# Editing a minibinder against a SAM-dependent methyltransferase

Target, a SAM-dependent methyltransferase from Eubacteriales (possibly one domain of it): MNHATVIVNITHPRDADLQKKSLWFSEQPGITLLTSSPKSLAGGAEEPPYPILHITRKGIYLEAGDHPLHFHPSMALLRVMQILRGEGDRFLEAVDLRAGDVFLDATLGLGTDALVAAAQVGAQGKVMGIEHSPILAALVKDGLRTLAQGDCPRVQNPDKAKAWQVLAEAAQRIEVLWGDHLELLSGYPTAFADVVYFDPMFRHTREKSASIRPLHEVANSGSLQGETVAEACRVAKRRVVLKERKASREFSRLGFEIQEGGNYSHVDYGIIHKEGAGS

Starting minibinder, 68 residues: DEDEEKEEKEEIEGFQELLQEAIDRRFLVGPSSGEGSEFIKEVREKLEVLMKKYPNNEDLKDFKEELY

In silico complex, binder last:
Amino acid sequence: MNHATVIVNITHPRDADLQKKSLWFSEQPGITLLTSSPKSLAGGAEEPPYPILHITRKGIYLEAGDHPLHFHPSMALLRVMQILRGEGDRFLEAVDLRAGDVFLDATLGLGTDALVAAAQVGAQGKVMGIEHSPILAALVKDGLRTLAQGDCPRVQNPDKAKAWQVLAEAAQRIEVLWGDHLELLSGYPTAFADVVYFDPMFRHTREKSASIRPLHEVANSGSLQGETVAEACRVAKRRVVLKERKASREFSRLGFEIQEGGNYSHVDYGIIHKEGAGS
Amino acid sequence: DEDEEKEEKEEIEGFQELLQEAIDRRFLVGPSSGEGSEFIKEVREKLEVLMKKYPNNEDLKDFKEELY
Repeated sequence: MNHATVIVNITHPRDADLQKKSLWFSEQPGITLLTSSPKSLAGGAEEPPYPILHITRKGIYLEAGDHPLHFHPSMALLRVMQILRGEGDRFLEAVDLRAGDVFLDATLGLGTDALVAAAQVGAQGKVMGIEHSPILAALVKDGLRTLAQGDCPRVQNPDKAKAWQVLAEAAQRIEVLWGDHLELLSGYPTAFADVVYFDPMFRHTREKSASIRPLHEVANSGSLQGETVAEACRVAKRRVVLKERKASREFSRLGFEIQEGGNYSHVDYGIIHKEGAGS
Repeated sequence: DEDEEKEEKEEIEGFQELLQEAIDRRFLVGPSSGEGSEFIKEVREKLEVLMKKYPNNEDLKDFKEELY
């Protein structure tokens, strides 16, 4: 398990709400928060030894070198707007979720797919998201709870306002779990979830662009393992779904049947179908 | 024309996949993601081309709001 040490910077230390946020983060599994000194941060000193979690009145973000990280549900918003207009969604077509389903996202990431799934399964459904990085899990968990409280931008467009309401309700249905997906999947009973989903986007770095290094601090141990897929198949009632780059060899290596996208697609979805309810 | 409508839909879906990646790289991994990021700049340029090609498409207008 990847534990994370993070320096906390509360931009207004007397603000009680910011102190409550800091305390909340200190209580999250896998995280050790170190109190920052203004001198140690501001002294023109060398690069800080740990990432800095900035808790501000405008939001919370992680500074790790020159790559700021924060929760932002913008793609989920766009996709909900499309769905509300009747335009469909390739992810939803692949996972085939129904009202009341239990959806297990084994690679939560920023939670975009989980939010769309939570909107689809409705108030009687449940989404569980597994995230290997403890700080990413905490950031997304905080973002989802804030969204669930109705803390979203005020907008004039009524379609966009409706989509924000859908996302706020969807966020209430998502449980974030910090951990390794093989370990956590192995702990669930057979047929626990209706669908288990993998989107391991970071192992497919854009190697042609030397700007992304594989296996950064949020990275897993590499390719999705066959043992993990086997556990997903045991846990899933109907489908195990994999999102990968178009024509990835991972689909055949792991036994997924490809549902190809159109001519302009950069990704495919692979499906392992579980035949009806087993006896 | 059904062929043109299908091509428009497929082009928009493909672009949306790139937009998702641009947003992910901005917030998770990779070089600093300001407007100077080469990948994000490339995605913005593709958006401008698509908006000229499909000026009435509502999805492209929404994408512009999120990318800028």

On the target, the site includes a helical face carrying M75, L78, Q82 and R85, with R90 and K160 adding positive charge. It also takes in two loops, D66 to H72 and G262 to H266. The binder's first helix reaches both M75 and the G262 loop, the binder loop after it meets the D66 to H72 stretch, and an acidic third helix faces L78, R85 and K160.

All structures and binding outcomes here are computed predictions, with no affinity measurements behind them. Each mutant is compared with the baseline, meaning the best design so far.

## 1. E7Y+D59M

In the binder's first helix, E7 hydrogen-bonds to and packs against target Y264. In the third, D59 lies against target Q82 and forms a salt bridge with R85, but sits near the like-charged E87.

The mutant ranks about level with the baseline and is not kept. Y7 only grazes Y264, while M59 packs against Q82 and E87. Relief of the charge repulsion may offset the lost polar contacts, though the two edits cannot be separated.

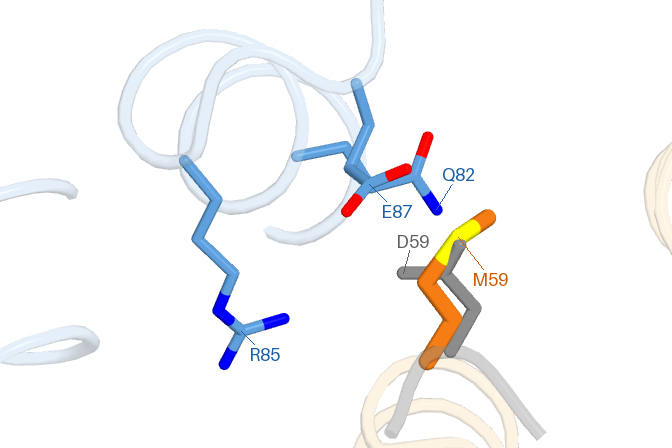
D59M near target Q82, R85 and E87, with the old side chain gray, the new one orange and target residues blue. These views use one predicted model apiece and draw its polar contacts as dashes; the text counts only contacts that most of the models share.

## 2. S32R+E65Q

Binder loop residue S32 brushes target D66 and H67. E65, in the third helix, pairs with target K160.

Predicted binding is essentially unchanged, so the baseline stays. R32 hardly reaches D66, and Q65 has no lasting partner. Elsewhere, binder E35 gains a salt bridge to target R206 while binder D62 loses its bridge to R85. The E65 charge pair looks dispensable, at least in this combination.

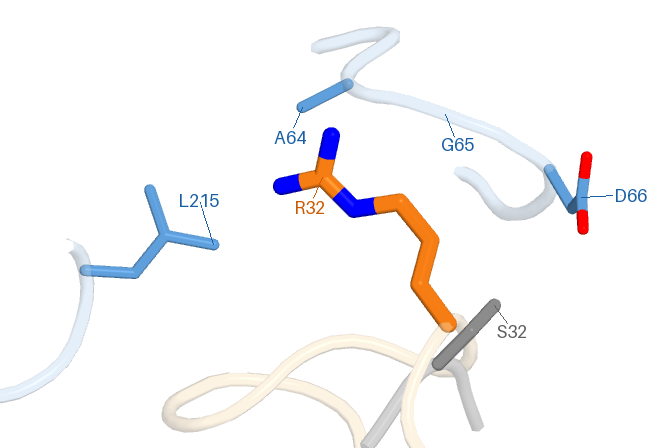
S32R near target A64, G65, D66 and L215, with the old binder laid onto the new pose.

## 3. L19R

L19, in the binder's first helix, rests against target M75.

The calculation has no real preference, and the edit is dropped. R19 makes only glancing contact with M75 and L78. The pose shifts, bringing binder E13 against target R90 and taking binder Q16 off M75. Arginine is an unnatural partner for a nonpolar patch, but the rearrangement may compensate.

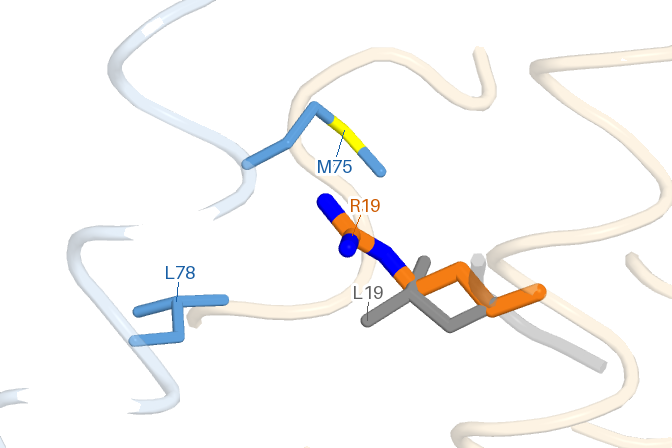
L19R beside target M75 and L78.

## 4. E17N

E17, in the binder's first helix, forms a salt bridge with target R90. It also hydrogen-bonds to S265 and the H266 backbone, and packs along S265, H266 and V267.

This mutant is predicted to bind worse and is set aside. N17 retains only the hydrogen bond to S265, and neighboring L18 comes off target H266. Asparagine is shorter and neutral, so it probably cannot link R90 to the loop as glutamate does.

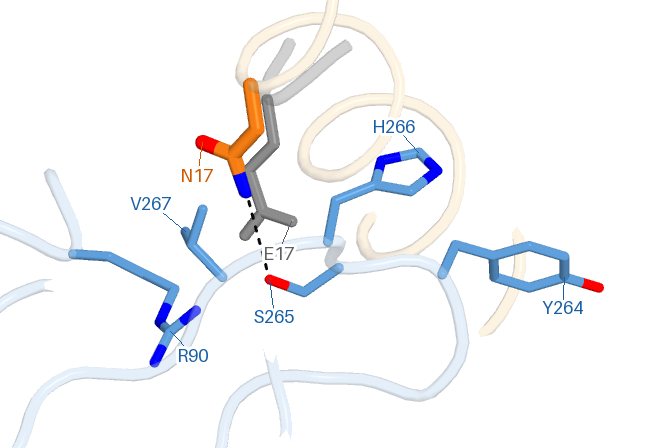
E17N among target R90, Y264, S265, H266 and V267.

## 5. E17V+D59Y

Binder E17 ties target R90 to the S265–V267 segment, while binder D59 pairs with R85 beside Q82 and E87.

The pair ranks far lower, leaving the baseline in place. V17 keeps just the packing against V267, and Y59 lies against Q82 and E87. Both salt bridges are gone. Given mutant 4, position 17 is a likely contributor, but tyrosine at 59 may add to the cost.

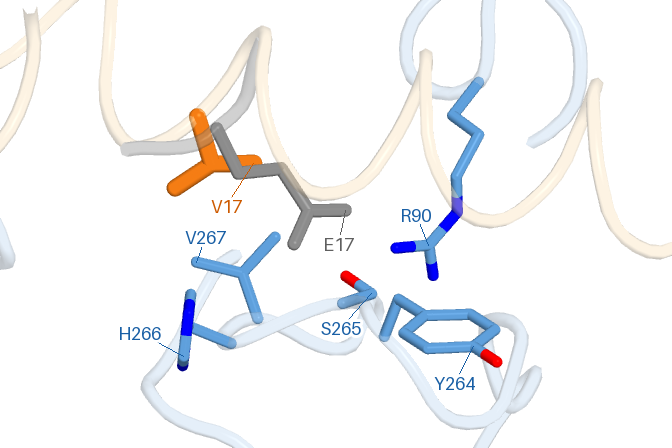
E17V with target R90, Y264, S265, H266 and V267.

## 6. E17R+E21Y

One edit reverses the charge of binder E17, the partner of target R90. The other replaces E21, one helical turn along, which has no consistent target contact.

The calculation disfavors the mutant, and it is not kept. R17 hydrogen-bonds to and packs against target H266, while Y21 finds no partner. The binder shifts, gaining contacts around target H67 and H70 but losing E7's hold on Y264. A positive charge near R90 plausibly encourages that move.

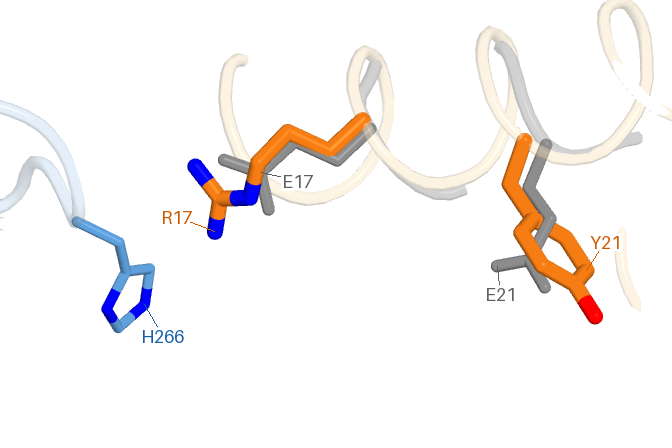
E17R+E21Y with target H266, the old binder laid onto the new pose.

## 7. E17K

Lysine replaces binder E17, the residue that bridges to target R90 and hydrogen-bonds to S265 and H266.

Predicted binding is far worse, and the edit is rejected. The calculation cannot place this binder reliably, so there are no new contacts to read. Every replacement at 17 so far removes the carboxylate and ranks lower, which suggests that this spot needs an acid.

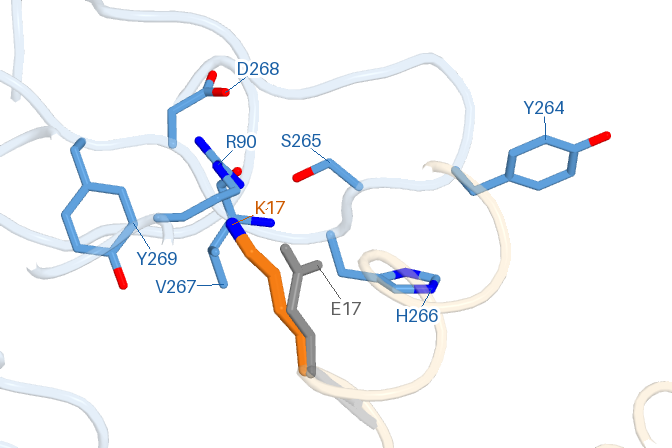
E17K laid onto the earlier design's pose, with target R90 and Y264 through Y269.

## 8. G14S+D62Q

G14, in the binder's first helix, lightly touches target Y264, S265 and H266. D62, in the third, forms a salt bridge with target R85.

The mutant ranks lower and is discarded. S14 packs against Y264 and hydrogen-bonds to its backbone and to H266, while Q62 trades the salt bridge for packing on L78. Binder E10 loses its bond to the N263 backbone, and binder E66 its bridge to K160. Those losses may outweigh serine's new bonds, but neither edit can be singled out.

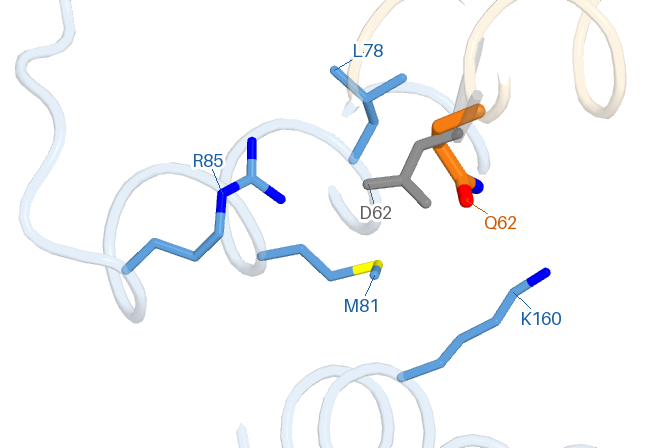
D62Q near target L78, M81, R85 and K160.

## 9. L19K+E65Y

Binder L19 packs against target M75, and binder E65 pairs with target K160.

This combination is strongly disfavored by the calculation and goes no further. No trustworthy bound arrangement emerges. Arginine at 19 and glutamine at 65 are tolerated in earlier mutants, so loss of the original contacts is not a sufficient explanation. The cause could be lysine, tyrosine or their combination.

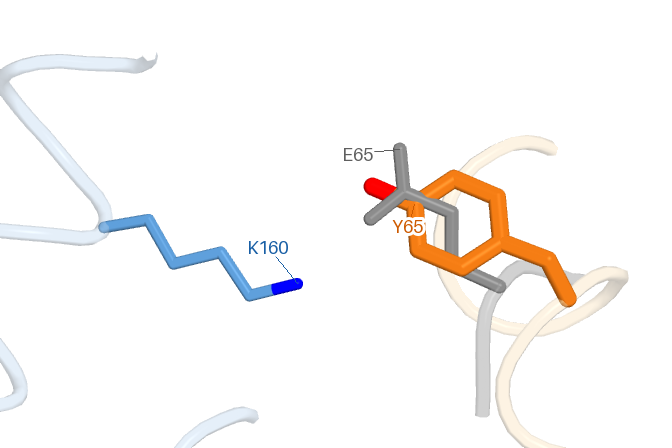
E65Y with target K160, the mutant laid onto the earlier design's pose.

## 10. E66R

Near the end of the binder's third helix, E66 packs against target L78 and forms a salt bridge with K160.

The ranking barely moves, and the baseline stands. R66 packs against target S74 and hydrogen-bonds to its side chain and backbone. The pose shifts, and binder Q20 gains a hydrogen bond to target R79. These new contacts seem to make up for the lost charge pair.

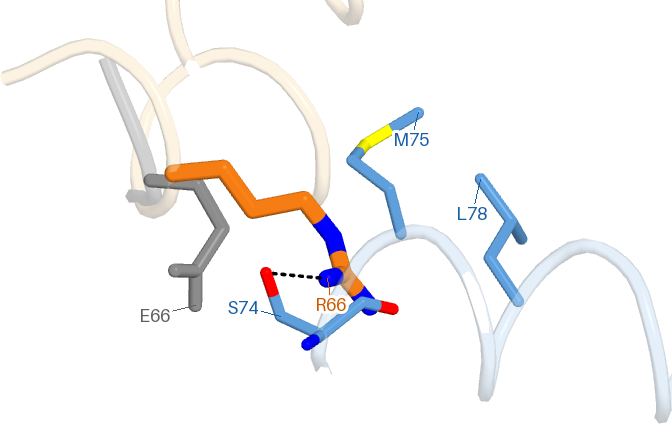
E66R near target S74, M75 and L78, with the old binder laid onto the new pose.

## 11. E58W

E58, in the binder's third helix, forms a salt bridge with target R85.

The mutant is predicted to bind worse, so glutamate stays. W58 makes no sustained contact with the target. The likely reason is that a charge pair is given up for a large ring with nothing to pack against.

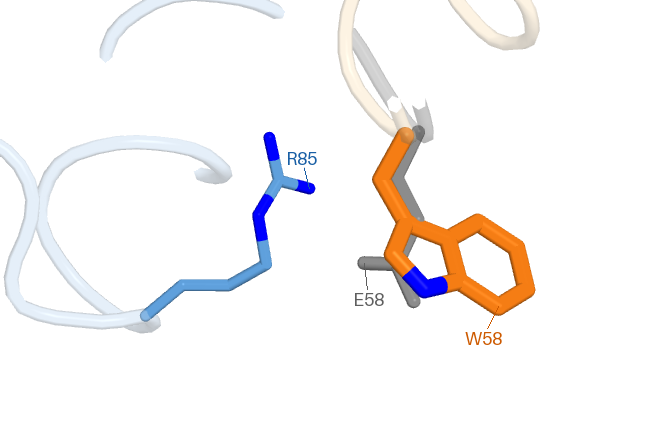
E58W beside target R85.

## 12. D62T

Binder D62 is another third-helix partner of target R85.

Threonine ranks about the same and is not adopted. T62 packs against target L78, and some first-helix contacts with G262, N263 and S265 drop away. The D62 bridge to R85 therefore looks replaceable, and its loss alone is unlikely to explain mutant 8.

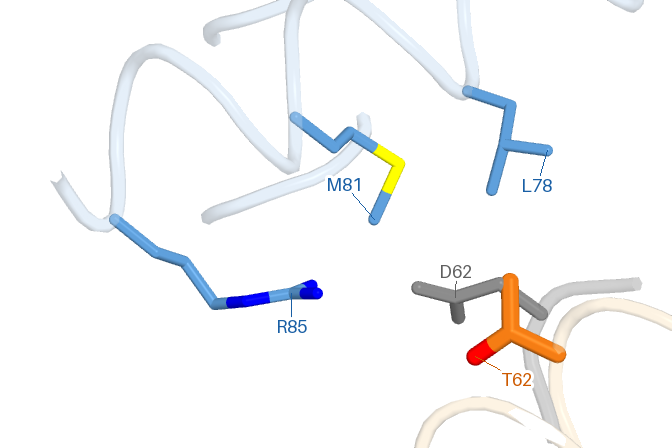
D62T near target L78, M81 and R85.

## 13. D24E

D24, near the end of the binder's first helix, makes only faint contact with target L110.

This mutant is predicted to bind better and becomes the baseline. The longer E24 comes close to target D199, a like-charge approach that does not explain the gain. The benefit may be indirect: binder Q20 now hydrogen-bonds to R79, P31 packs against H67, and D62 pairs with K160. Meanwhile, binder E10 lets go of G262 and N263, and E17 loses its hydrogen bond to S265.

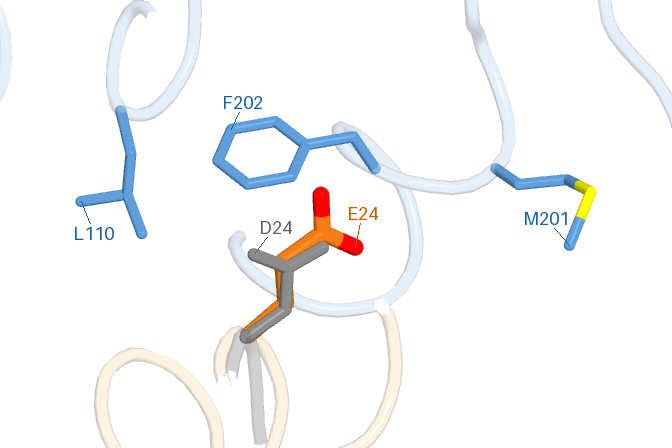
D24E near target L110, M201 and F202.

## 14. E11A+R26G

On the baseline carrying D24E, first-helix residue E11 packs against target Y264, and loop residue R26 just skims target H67.

The calculation favors the pair, and both edits are carried forward. A11 still packs against Y264, and G26 makes a backbone hydrogen bond to H67. Binder F27 moves from target H70 and H72 onto H67, I23 settles against H72, and V29 meets P68, while L28 leaves F202. Glycine's flexibility may let the binder loop fit the target loop more closely, although the alanine could also contribute.

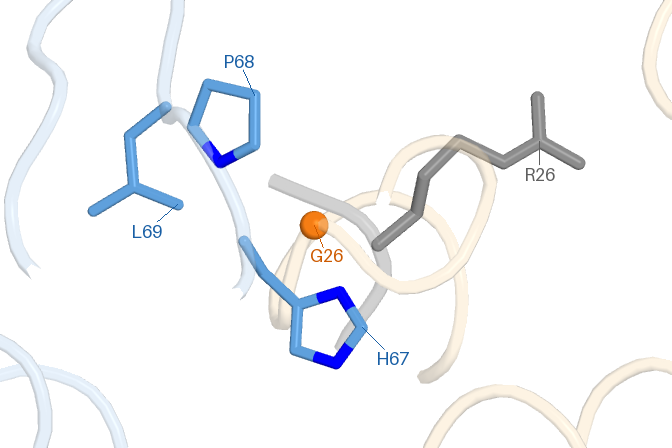
R26G next to target H67, P68 and L69.

## 15. E7D+F27D

In the baseline with D24E+E11A+R26G, binder E7 hydrogen-bonds to and packs against target Y264. Binder F27 lies against target H67.

The mutant ranks lower, and neither edit is kept. D7 preserves both interactions with Y264, but D27 scarcely contacts H67. Binder V29 loses its backbone hydrogen bond to H67, and D62 its bridge to K160. Replacing the aromatic ring with a small acid is the likelier cause, though it is not tested alone.

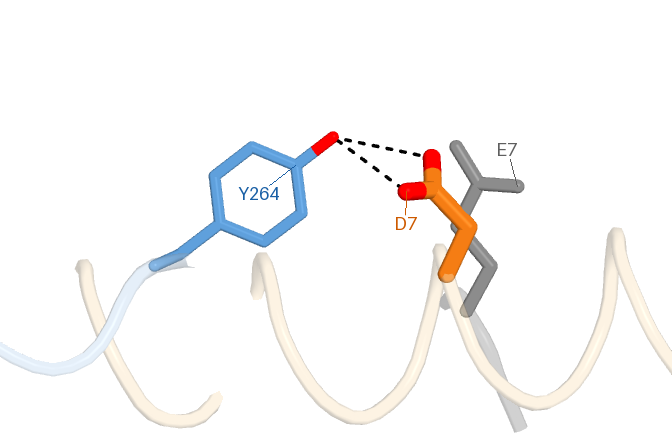
E7D beside target Y264.

## The resulting design

The best design overall is mutant 14, carrying E11A+D24E+R26G: DEDEEKEEKEAIEGFQELLQEAIERGFLVGPSSGEGSEFIKEVREKLEVLMKKYPNNEDLKDFKEELY

It is predicted to bind far better than the starting design, and its interface is modelled with confidence.

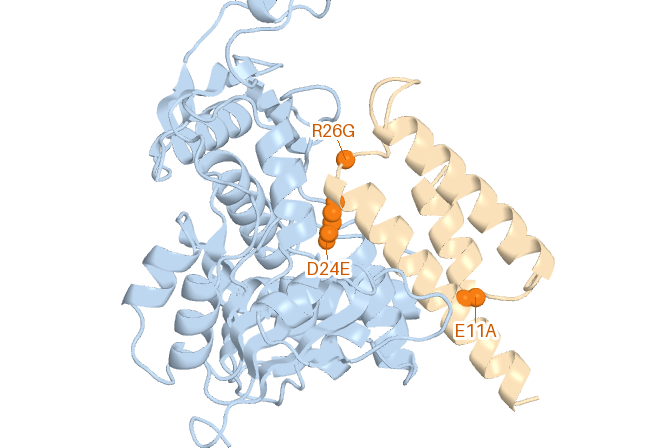
The final complex, with the target pale blue, the binder pale orange and the side chains that differ from the start as orange spheres.

## What this target wants from a binder

The predictions most clearly favor glutamate at binder position 17, pairing with target R90 and hydrogen-bonding to the H266 backbone. Every mutant with a neutral or positive residue there ranks lower. Nearby, binder E7, E10 and A11 cover target Y264, with a small side chain sufficient at 11.

The target's nonpolar M75 and L78 are covered by binder Q16, L19, Q20, I23, D62 and F63. Farther along, the calculation favors glutamate over aspartate at 24. It also favors glycine at 26, tested together with alanine at 11, in a loop whose backbone bonds to target H67. An aromatic ring at 27 appears worth keeping, and aspartate there is suspect.

The third helix suits acidic residues facing target R85 and K160, although the charges at 59, 62, 65 and 66 can each be lost in some mutant without a predicted cost. The predictions argue against tryptophan at 58 and against the combinations G14S+D62Q and L19K+E65Y.